# Mutating a minibinder against an ATP-grasp domain-containing protein

The target was an ATP-grasp domain-containing protein from Hyphomicrobiales.

Target sequence: MTGRAILLADRFRMEYRILKAVSFFFHEIHVVGTGDGAWLKYSRHCSAFHELGKPFANAGDAEAAAIDSYAKDNRISCILPTCGHTTRFLAAYSDRFETPCFPVPAGEAFDLLNNKLTFHQLCRDLDLPVPGTKIFETWSELRAAASTRALTYPFIVKPTNLDGGWGVRRISGPEDLRGRIDYSPILAQDFIPGRDLCVFYLCERGAIVGQVAYTFARHGIRFVRRPNVDALSRFVATHLALDGVIGFDLRERADGQVFFIESNPRFWFRMDVMALAGLDFVRAALMKEALGKGPPDGLELRNRGRLLKAAVLPWRLNWLERRVIRELARDPVLPLLELLGRTKPAAPPLPRDQTVVTVPANVTPY

Starting binder: KKVSYKDLTDKEMEAFFREFFAALVERQKNPEKVNFEEGIEKLIELAVKIGKKYVPQFSEEELEQIFRSLIEAILENWE

Predicted starting complex, target first:
């Protein structure tokens, strides 16, 4: 398919990589959004940027009507999301567009999956393995529970509804309970030792029609196969009649036991690399094709910054890494400006060494 | 007087990066088997050569400072 696409984006970090993934299928891409999404103009894959005037977290009927008119005026053949806010927007408004939209979960399914507490409850209802989990209204209640050994160290505390690791802390002992946490409710989960495991699925009306899995190494990812996790994940896809792309984050112990931690019912930032590896989620969804076989188990791909260092000795790069470098060479500007700190940061980072994270009351900080 | 990659504008960096990375892809076709330090020096030489085209206001000595600092910054931001 070589038509024209709209890509919905208010930010650029993950959204740039999704722009690249979409560019493997569409020859002309109009980015529609606001704010930091304008950085996508530095990509050769961005054919036009159209200012929406409002972030997608706050977008409603007027913005949907504007996007519908823009899509018709520019003969757009597909409207695609990037992040969770744009995915949720399409879930709410896709029936308002004459132009087809990329498949996304229904709004109720999205909301259930995108909340850490409701996702945990769903996993329990489906008998999927999850960490021991408790919920507290206040930090004082949590500290009292730790004092009475109702919580077992180590454990993780986190908010139910914030992205990107916001508010997440590991509590390894009583010393980590000093200070305070201002968000409510507070989700407390047993810490599962082992490794992070990520799985991603393309779903069509409740059926998984493609999958990929990887674990993390110090400097990148390692492709793996986890048929047991794929089987468990089918229960979620079937139960919610899922459409579109969904990811699950799991912990995997050394003995092979897995625990579902979180779901991401939207695109993720490695979709460009997956396409280069032969797993083109965008093409598969739009052409209604099975996802490809993918790379061999055990293939490693270094993180982009580490890969640039490795490219000093190019004969040491594997075939996927060579493709990633080639794609960087075709569109180098935005990723290197970002790497060198030329894309102005929006907010100060969370304190890494603090045992306490303060989050503003229930108002999105963006 | 000292200079670094921070003395380049975003437009100058854009022009430089497009050609530099195209040259790196070409280098993959016939790689020289050198150690890491020699590989770094060859990248700096390539960067200076390309930089003469896009930032000719700088002397060769200044271009070496600029692109050495750029490659060091790229290497430091990994992880």
């Amino acid at each position: 398919m070589t038509g024209r696409a709209i890509l919905l984006a208010d930010r650029f970090r993950m959204e740039y990589r999704i722009l690249k993934a979409v560019s493997f299928f569409f020859h002309e891409i109009h980015v529609v959004g606001t704010g930091d999404g304008a950085w996508l103009k530095y990509s050769r894959h961005c054919s036009a940027f159209h200012e929406l005037g409002k972030p997608f977290a706050n977008a409603g009927d007027a913005e949907a009507a504007a996007i519908d008119s823009y899509a018709k005026d520019n003969r757009i053949s597909c409207i695609l999301p990037t992040c969770g806010h744009t995915t949720r927007f399409l879930a709410a408004y896709s029936d308002r567009f004459e132009t087809p939209c990329f498949p996304v979960p229904a709004g109720e399914a999205f909301d259930l999956l995108n909340n850490k507490l409701t996702f945990h409850q769903l996993c329990r209802d489906l008998d999927l393995p999850v960490p021991g989990t408790k919920i507290f209204e206040t930090w004082s209640e949590l500290r009292a529970a730790a004092s009475t050994r109702a919580l077992t160290y180590p454990f993780i505390v986190k908010p139910t509804n914030l992205d990107g690791g916001w508010g997440v802390r590991r509590i390894s002992g009583p010393e980590d309970l000093r200070g305070r946490i201002d968000y409510s409710p507070i989700l407390a989960q047993d810490f599962i030792p082992g490794r992070d495991l990520c799985v991603f699925y393309l779903c069509e009306r409740g059926a998984i029609v493609g999958q990929v899995a990887y674990t993390f190494a110090r400097h990148g990812i390692r492709f793996v196969r986890r048929p047991n996790v794929d089987a468990l994940s089918r229960f979620v896809a079937t139960h919610l009649a899922l459409d579109g792309v969904i990811g699950f984050d799991l912990r995997e112990r050394a003995d092979g036991q897995v625990f579902f931690i979180e779901s991401n019912p939207r695109f993720w930032f490695r979709m460009d690399v997956m396409a280069l590896a032969g797993l083109d989620f965008v093409r598969a969804a739009l052409m209604k094709e099975a996802l490809g076989k993918g790379p061999p188990d055990g293939l490693e791909l270094r993180n982009r910054g580490r890969l640039l260092k490795a490219a000093v000795l190019p004969w040491r790069l594997n075939w996927l890494e060579r493709r990633v470098i080639r794609e960087l060479a075709r569109d180098p500007v935005l990723p290197l400006l970002e790497l060198l700190g030329r894309t102005k940061p929006a907010a100060p980072p969370l304190p890494r060494d603090q045992t306490v994270v303060t989050v503003p009351a229930n108002v999105t900080p963006y | 007087k000292k200079v670094s990659y921070k003395d380049l504008t975003d437009k100058e960096m854009e022009a430089f990066f497009r050609e530099f990375f195209a040259a790196l892809v070409e280098r993959q076709k016939n790689p020289e088997k050198v150690n890491f330090e020699e590989g770094i020096e060859k990248l700096i030489e390539l960067a200076v050569k390309i930089g003469k085209k896009y930032v000719p206001q700088f002397s060769e000595e200044e271009l070496e400072q600029i692109f050495r600092s750029l490659i060091e910054a790229i290497l430091e931001n990994w992880e």

All structures and binding outcomes here were predicted from modeled complexes, not measured.

## L8->A and A22->M

Modeling suggested that L8->A with A22->M hindered recognition of the target. The binder's loop residue L8 had made a backbone hydrogen bond to target R342, and A22, in helix 1, had only grazed target A329. The mutant could not be placed reliably, so contacts offered no explanation. The starting binder remained the parent sequence.

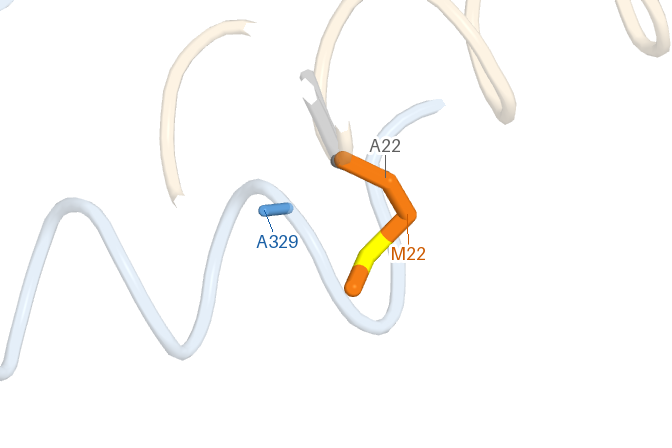
A22->M near target A329, with the mutant laid onto the earlier pose (old side chain gray, new one orange, target residues blue). Each close-up shows one of several predicted models, with close polar atoms joined by dashes; the text goes by what most predictions agree on, which may be fewer bonds.

## K29->D, L75->F and E79->D

After K29->D, L75->F and E79->D, the binder showed a predicted gain in affinity. K29 in helix 1 had lacked a consistent partner, whereas D29 formed salt bridges with target R322 and R326. In helix 3, F75 kept leucine's contact with target K309 and added V312. The terminal D79 only brushed the target's N303 and R306. Better charge matching and a larger hydrophobic face could both have helped, and this became the parent sequence.

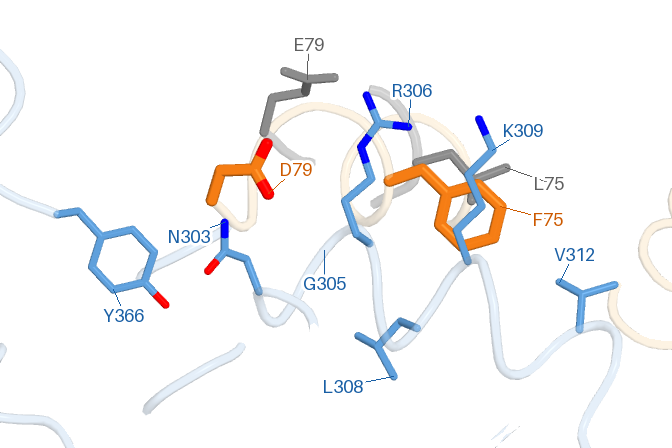
L75->F and E79->D with target N303, R306, K309 and V312.

## I40->F, F75->R and D79->F

With I40->F, F75->R and D79->F, the target was expected to be held far more weakly. Binder I40, in helix 2, and F75 had both rested against target V312. No trustworthy pose emerged, but arginine next to target K309 might have caused repulsion, and F40 might have crowded V312. The parent sequence stood.

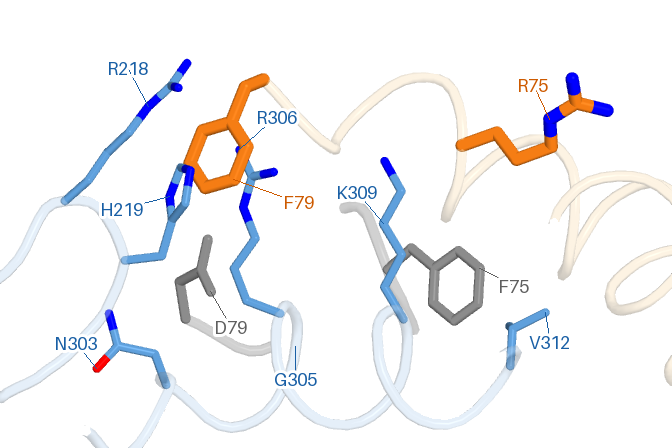
D79->F and F75->R near target N303, R306, K309 and V312, with the mutant laid onto the earlier pose.

## D10->K and P31->H

D10->K with P31->H was a probable impairment. D10 in helix 1 had touched target L337 and formed a salt bridge with R342, whereas K10 lay against target Y42. The binder's Y5 and L8 also lost their backbone hydrogen bonds to R342, so the charge reversal may have loosened that whole corner. In the loop, H31 gave up proline's faint contact with target P314 and W315. Neither mutation was kept.

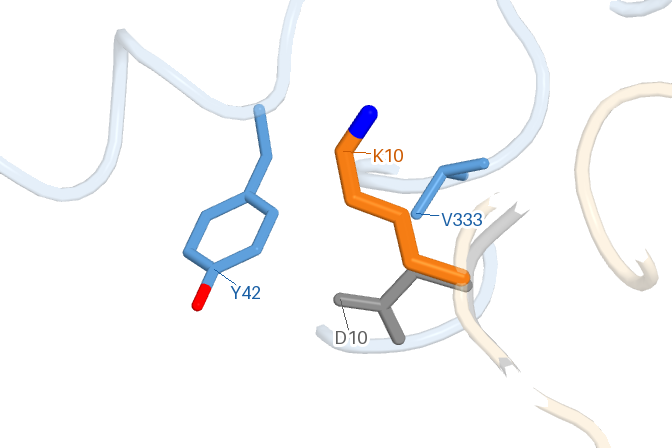
D10->K with target Y42 and V333, the old binder laid onto the new pose.

## Q28->I and F36->M

The model suggested that Q28->I with F36->M enhanced recognition. Q28 in helix 1 had contacted target R322 and I325, with a backbone hydrogen bond to R322. I28 lost that bond but additionally reached target P314 and L317, a greasy patch that plausibly suited isoleucine better. In helix 2, M36 traded the target's K309, V312 and L313 for W315. Both mutations entered the parent sequence, their separate effects unknown.

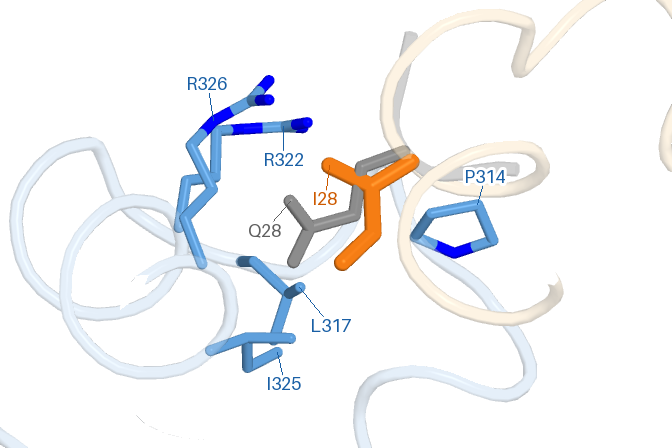
Q28->I among target P314, L317, R322, I325 and R326.

## R18->Y and L70->M

Following R18->Y and L70->M, computed affinity rose above that of the parent sequence. R18 in helix 1 had touched target V333, while Y18 covered both P332 and V333, and binder F17 picked up P332 too. Aromatic rings often sit well against proline. M70 in helix 3 simply kept leucine's contact with target L340, making the tyrosine the likelier, though unproven, contributor. Both were carried forward.

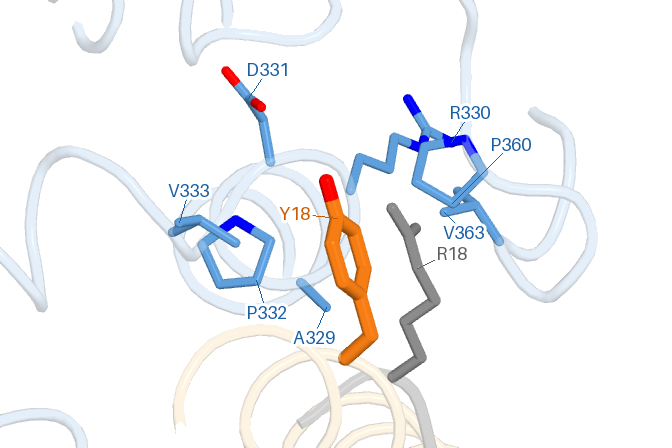
R18->Y beside target P332 and V333.

## R27->Y

With R27->Y in place, the target was predicted to be held more tightly. The arginine in helix 1 had hydrogen-bonded to the backbone of target V312. Tyrosine preserved that bond and also laid its ring against V312 and P314. Nearby, binder P31 gained contact with target P314 and W315, while V34 and M36 lost contacts there. This lone mutation likely worked by adding nonpolar contact without sacrificing the polar one, and it joined the parent sequence.

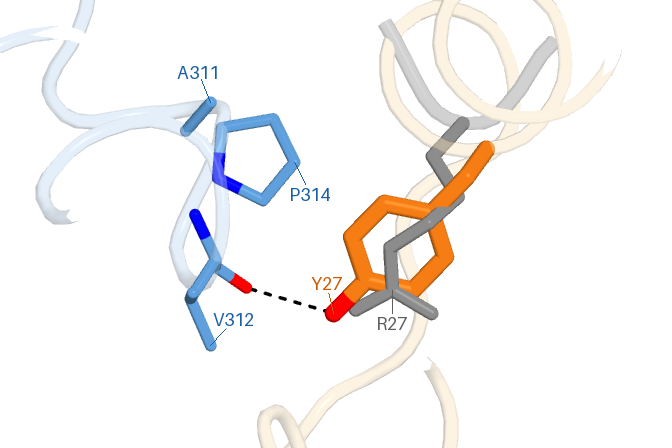
R27->Y with target A311, V312 and P314.

## Y5->E

Y5->E was a probable impairment, and a large one. Y5, in the binder's N-terminal loop, had leaned on target L340, but glutamate found no lasting partner. Binder L8 lost its backbone hydrogen bond to target R342, and F21 lost target L308. A charged side chain is a poor match for leucine, and the ring may also have steadied the loop. Y5 stayed.

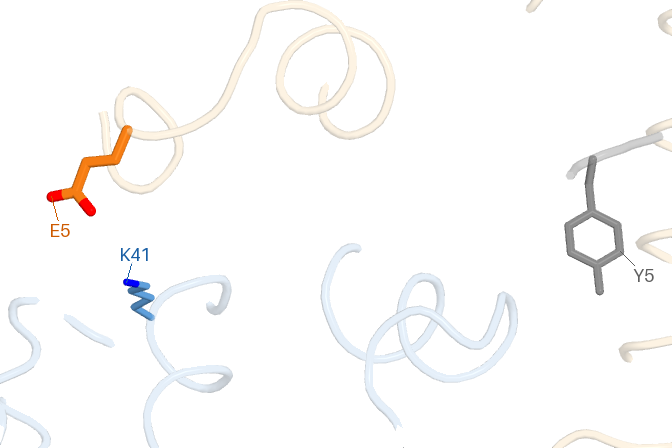
Y5->E near target K41, the old binder laid onto the new pose.

## E14->Y, Y27->Q and D79->Q

The model indicated that E14->Y, Y27->Q and D79->Q together severely hindered recognition. Y14 in helix 1 kept target V333 but lost Y42. Q27 lost the hydrogen bond and nonpolar contact with target V312, hardly reaching even P314. In the parent sequence, D79 had by now formed a salt bridge and a backbone-directed hydrogen bond with target R304, whereas neutral Q79 retained only N303. These losses could each have mattered, and the mutant was dropped.

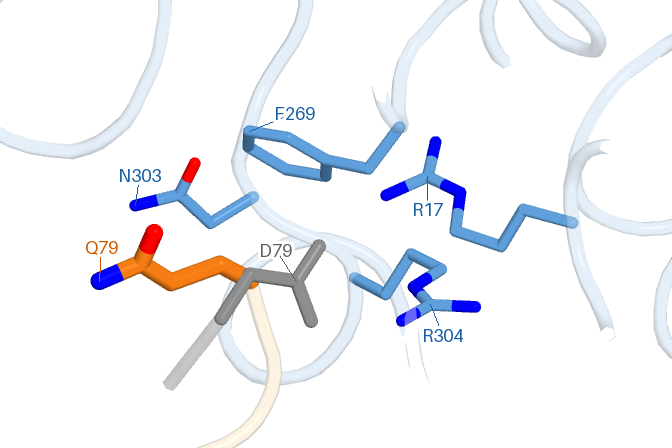
D79->Q with target R17, F269, N303 and R304.

## Y27->W, I28->F and D79->W

After Y27->W, I28->F and D79->W, the binder showed a steep predicted loss in affinity, and its position on the target was uncertain. Binder I28 had nestled among target A311, P314, L317 and I325, so bulkier rings at 27 and 28 may not have fitted. W79 also removed the side-chain charge that had paired with target R304. The parent sequence was unchanged.

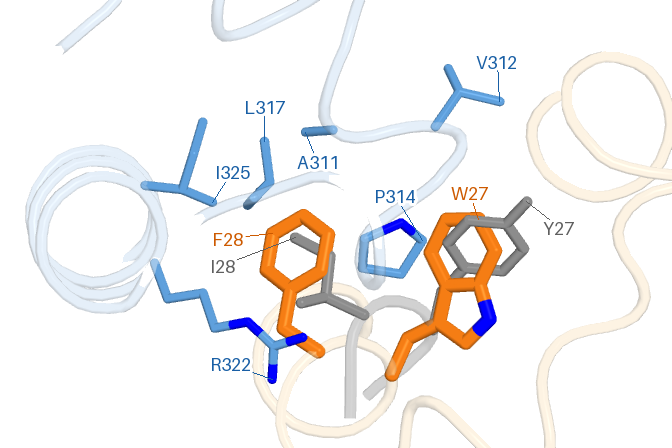
I28->F and Y27->W with target A311, V312, P314, L317, R322 and I325.

## Y27->M, I28->M and N77->V

Had Y27->M, I28->M and N77->V been adopted, the predicted hold on the target would have been much weaker. M27 still touched target V312 but lost the hydrogen bond and P314. M28 gave up target A311 while reaching R322 and R326. In helix 3, N77 had touched target L339 and hydrogen-bonded to its backbone, whereas V77 merely skimmed R306. The lost hydrogen bonds may have outweighed methionine's extra reach, and none of these mutations was kept.

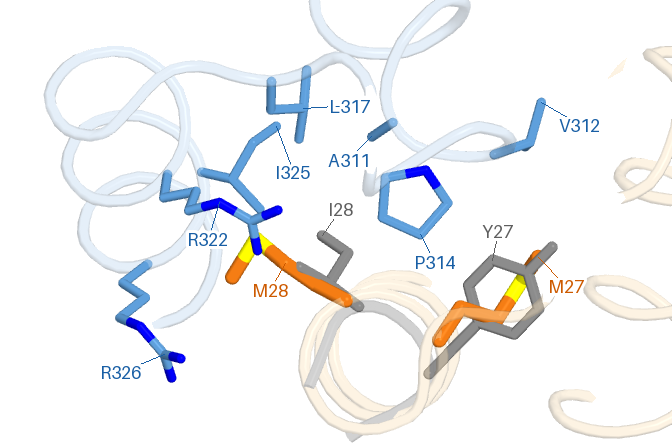
I28->M and Y27->M with target A311, V312, P314, L317, R322, I325 and R326.

## S4->T, M36->Y and A73->F

S4->T, M36->Y and A73->F amounted to a probable improvement. A73 in helix 3 had scarcely reached target L340, but F73 covered both L339 and L340, while binder M70 lost L340. Y36 kept the target's K309 and V312, which M36 had regained, but not L313. Neither serine nor threonine at loop position 4 engaged the target consistently. Binder W78 also gained contact with target R304 and a backbone hydrogen bond to G305. Filling the space beside the leucines was a plausible cause, though not tested alone. This became the parent sequence.

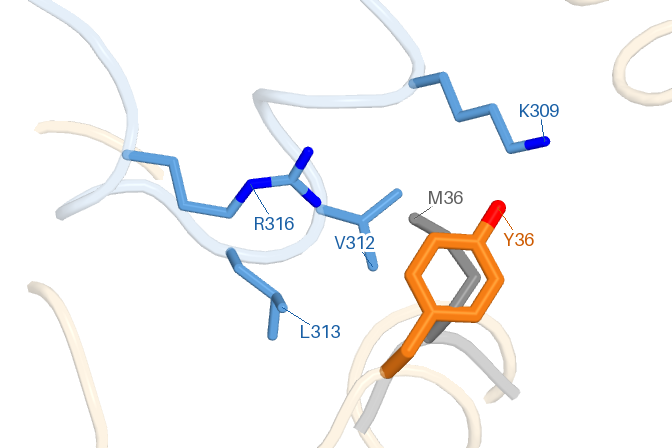
M36->Y with target K309, V312, L313 and R316.

## D10->L, E14->D and N77->D

Modeling suggested that D10->L, E14->D and N77->D hindered recognition. L10 exchanged the salt bridge to target R342 for contact with target W39 and L337. D14 kept target V333 and added a salt bridge to R44, and D77 left a faint contact with target L339 to pair with R306. However, binder M13, Y18 and I74 lost target L340, V333 and L336, respectively. The new charge pairs apparently did not make up for these losses, and the parent sequence was retained.

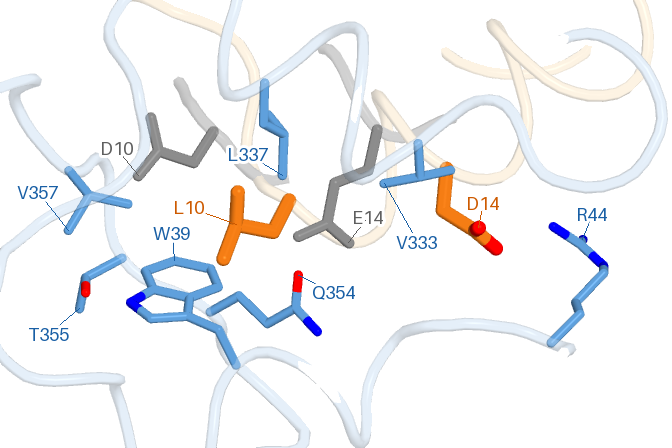
D10->L and E14->D with target W39, R44, V333 and L337.

## The best design and what the target wants

The best design came from the S4->T, M36->Y and A73->F mutant. It was predicted to bind far better than the starting binder, with a confidently modeled interface.

Final binder: KKVTYKDLTDKEMEAFFYEFFAALVEYIDNPEKVNYEEGIEKLIELAVKIGKKYVPQFSEEELEQIFRSMIEFIFENWD

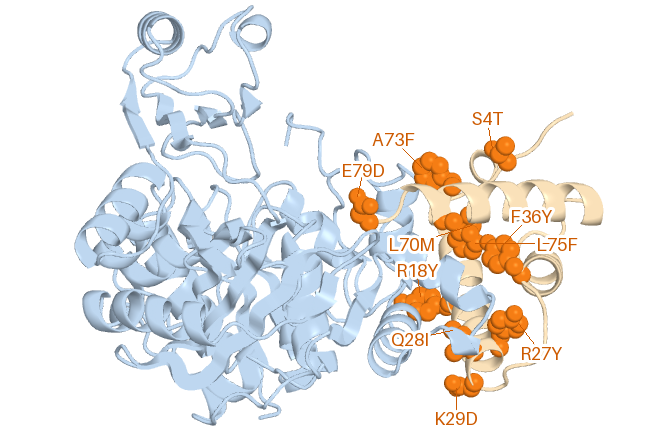
The final complex, with the target pale blue, the binder pale orange and side chains that differ from the start as orange spheres.

The predictions favored a broad hydrophobic face. Binder F17, Y18 and F21 covered the target's surface around P332, while Y5, M13, F73, I74 and W78 lined its L336, L339 and L340 region. Binder Y36, I40, L43 and F75 surrounded target V312. The clearest preferences, from single mutations, were tyrosine over glutamate at binder position 5 and tyrosine over arginine at 27, where it supplied both a ring and a hydrogen bond. A branched hydrophobic residue appeared to suit position 28.

Around that face, the models favored acidic binder residues opposite target arginines, with D10 at R342 and D29 at R326. D79 may also have helped, although its salt bridge was absent from the final model. On the weaker evidence of combined mutations, the predictions argued against replacing D10, Y27 or D79, putting a positive charge at 75, enlarging I28 or I40, or gaining salt bridges at the expense of hydrophobic contacts.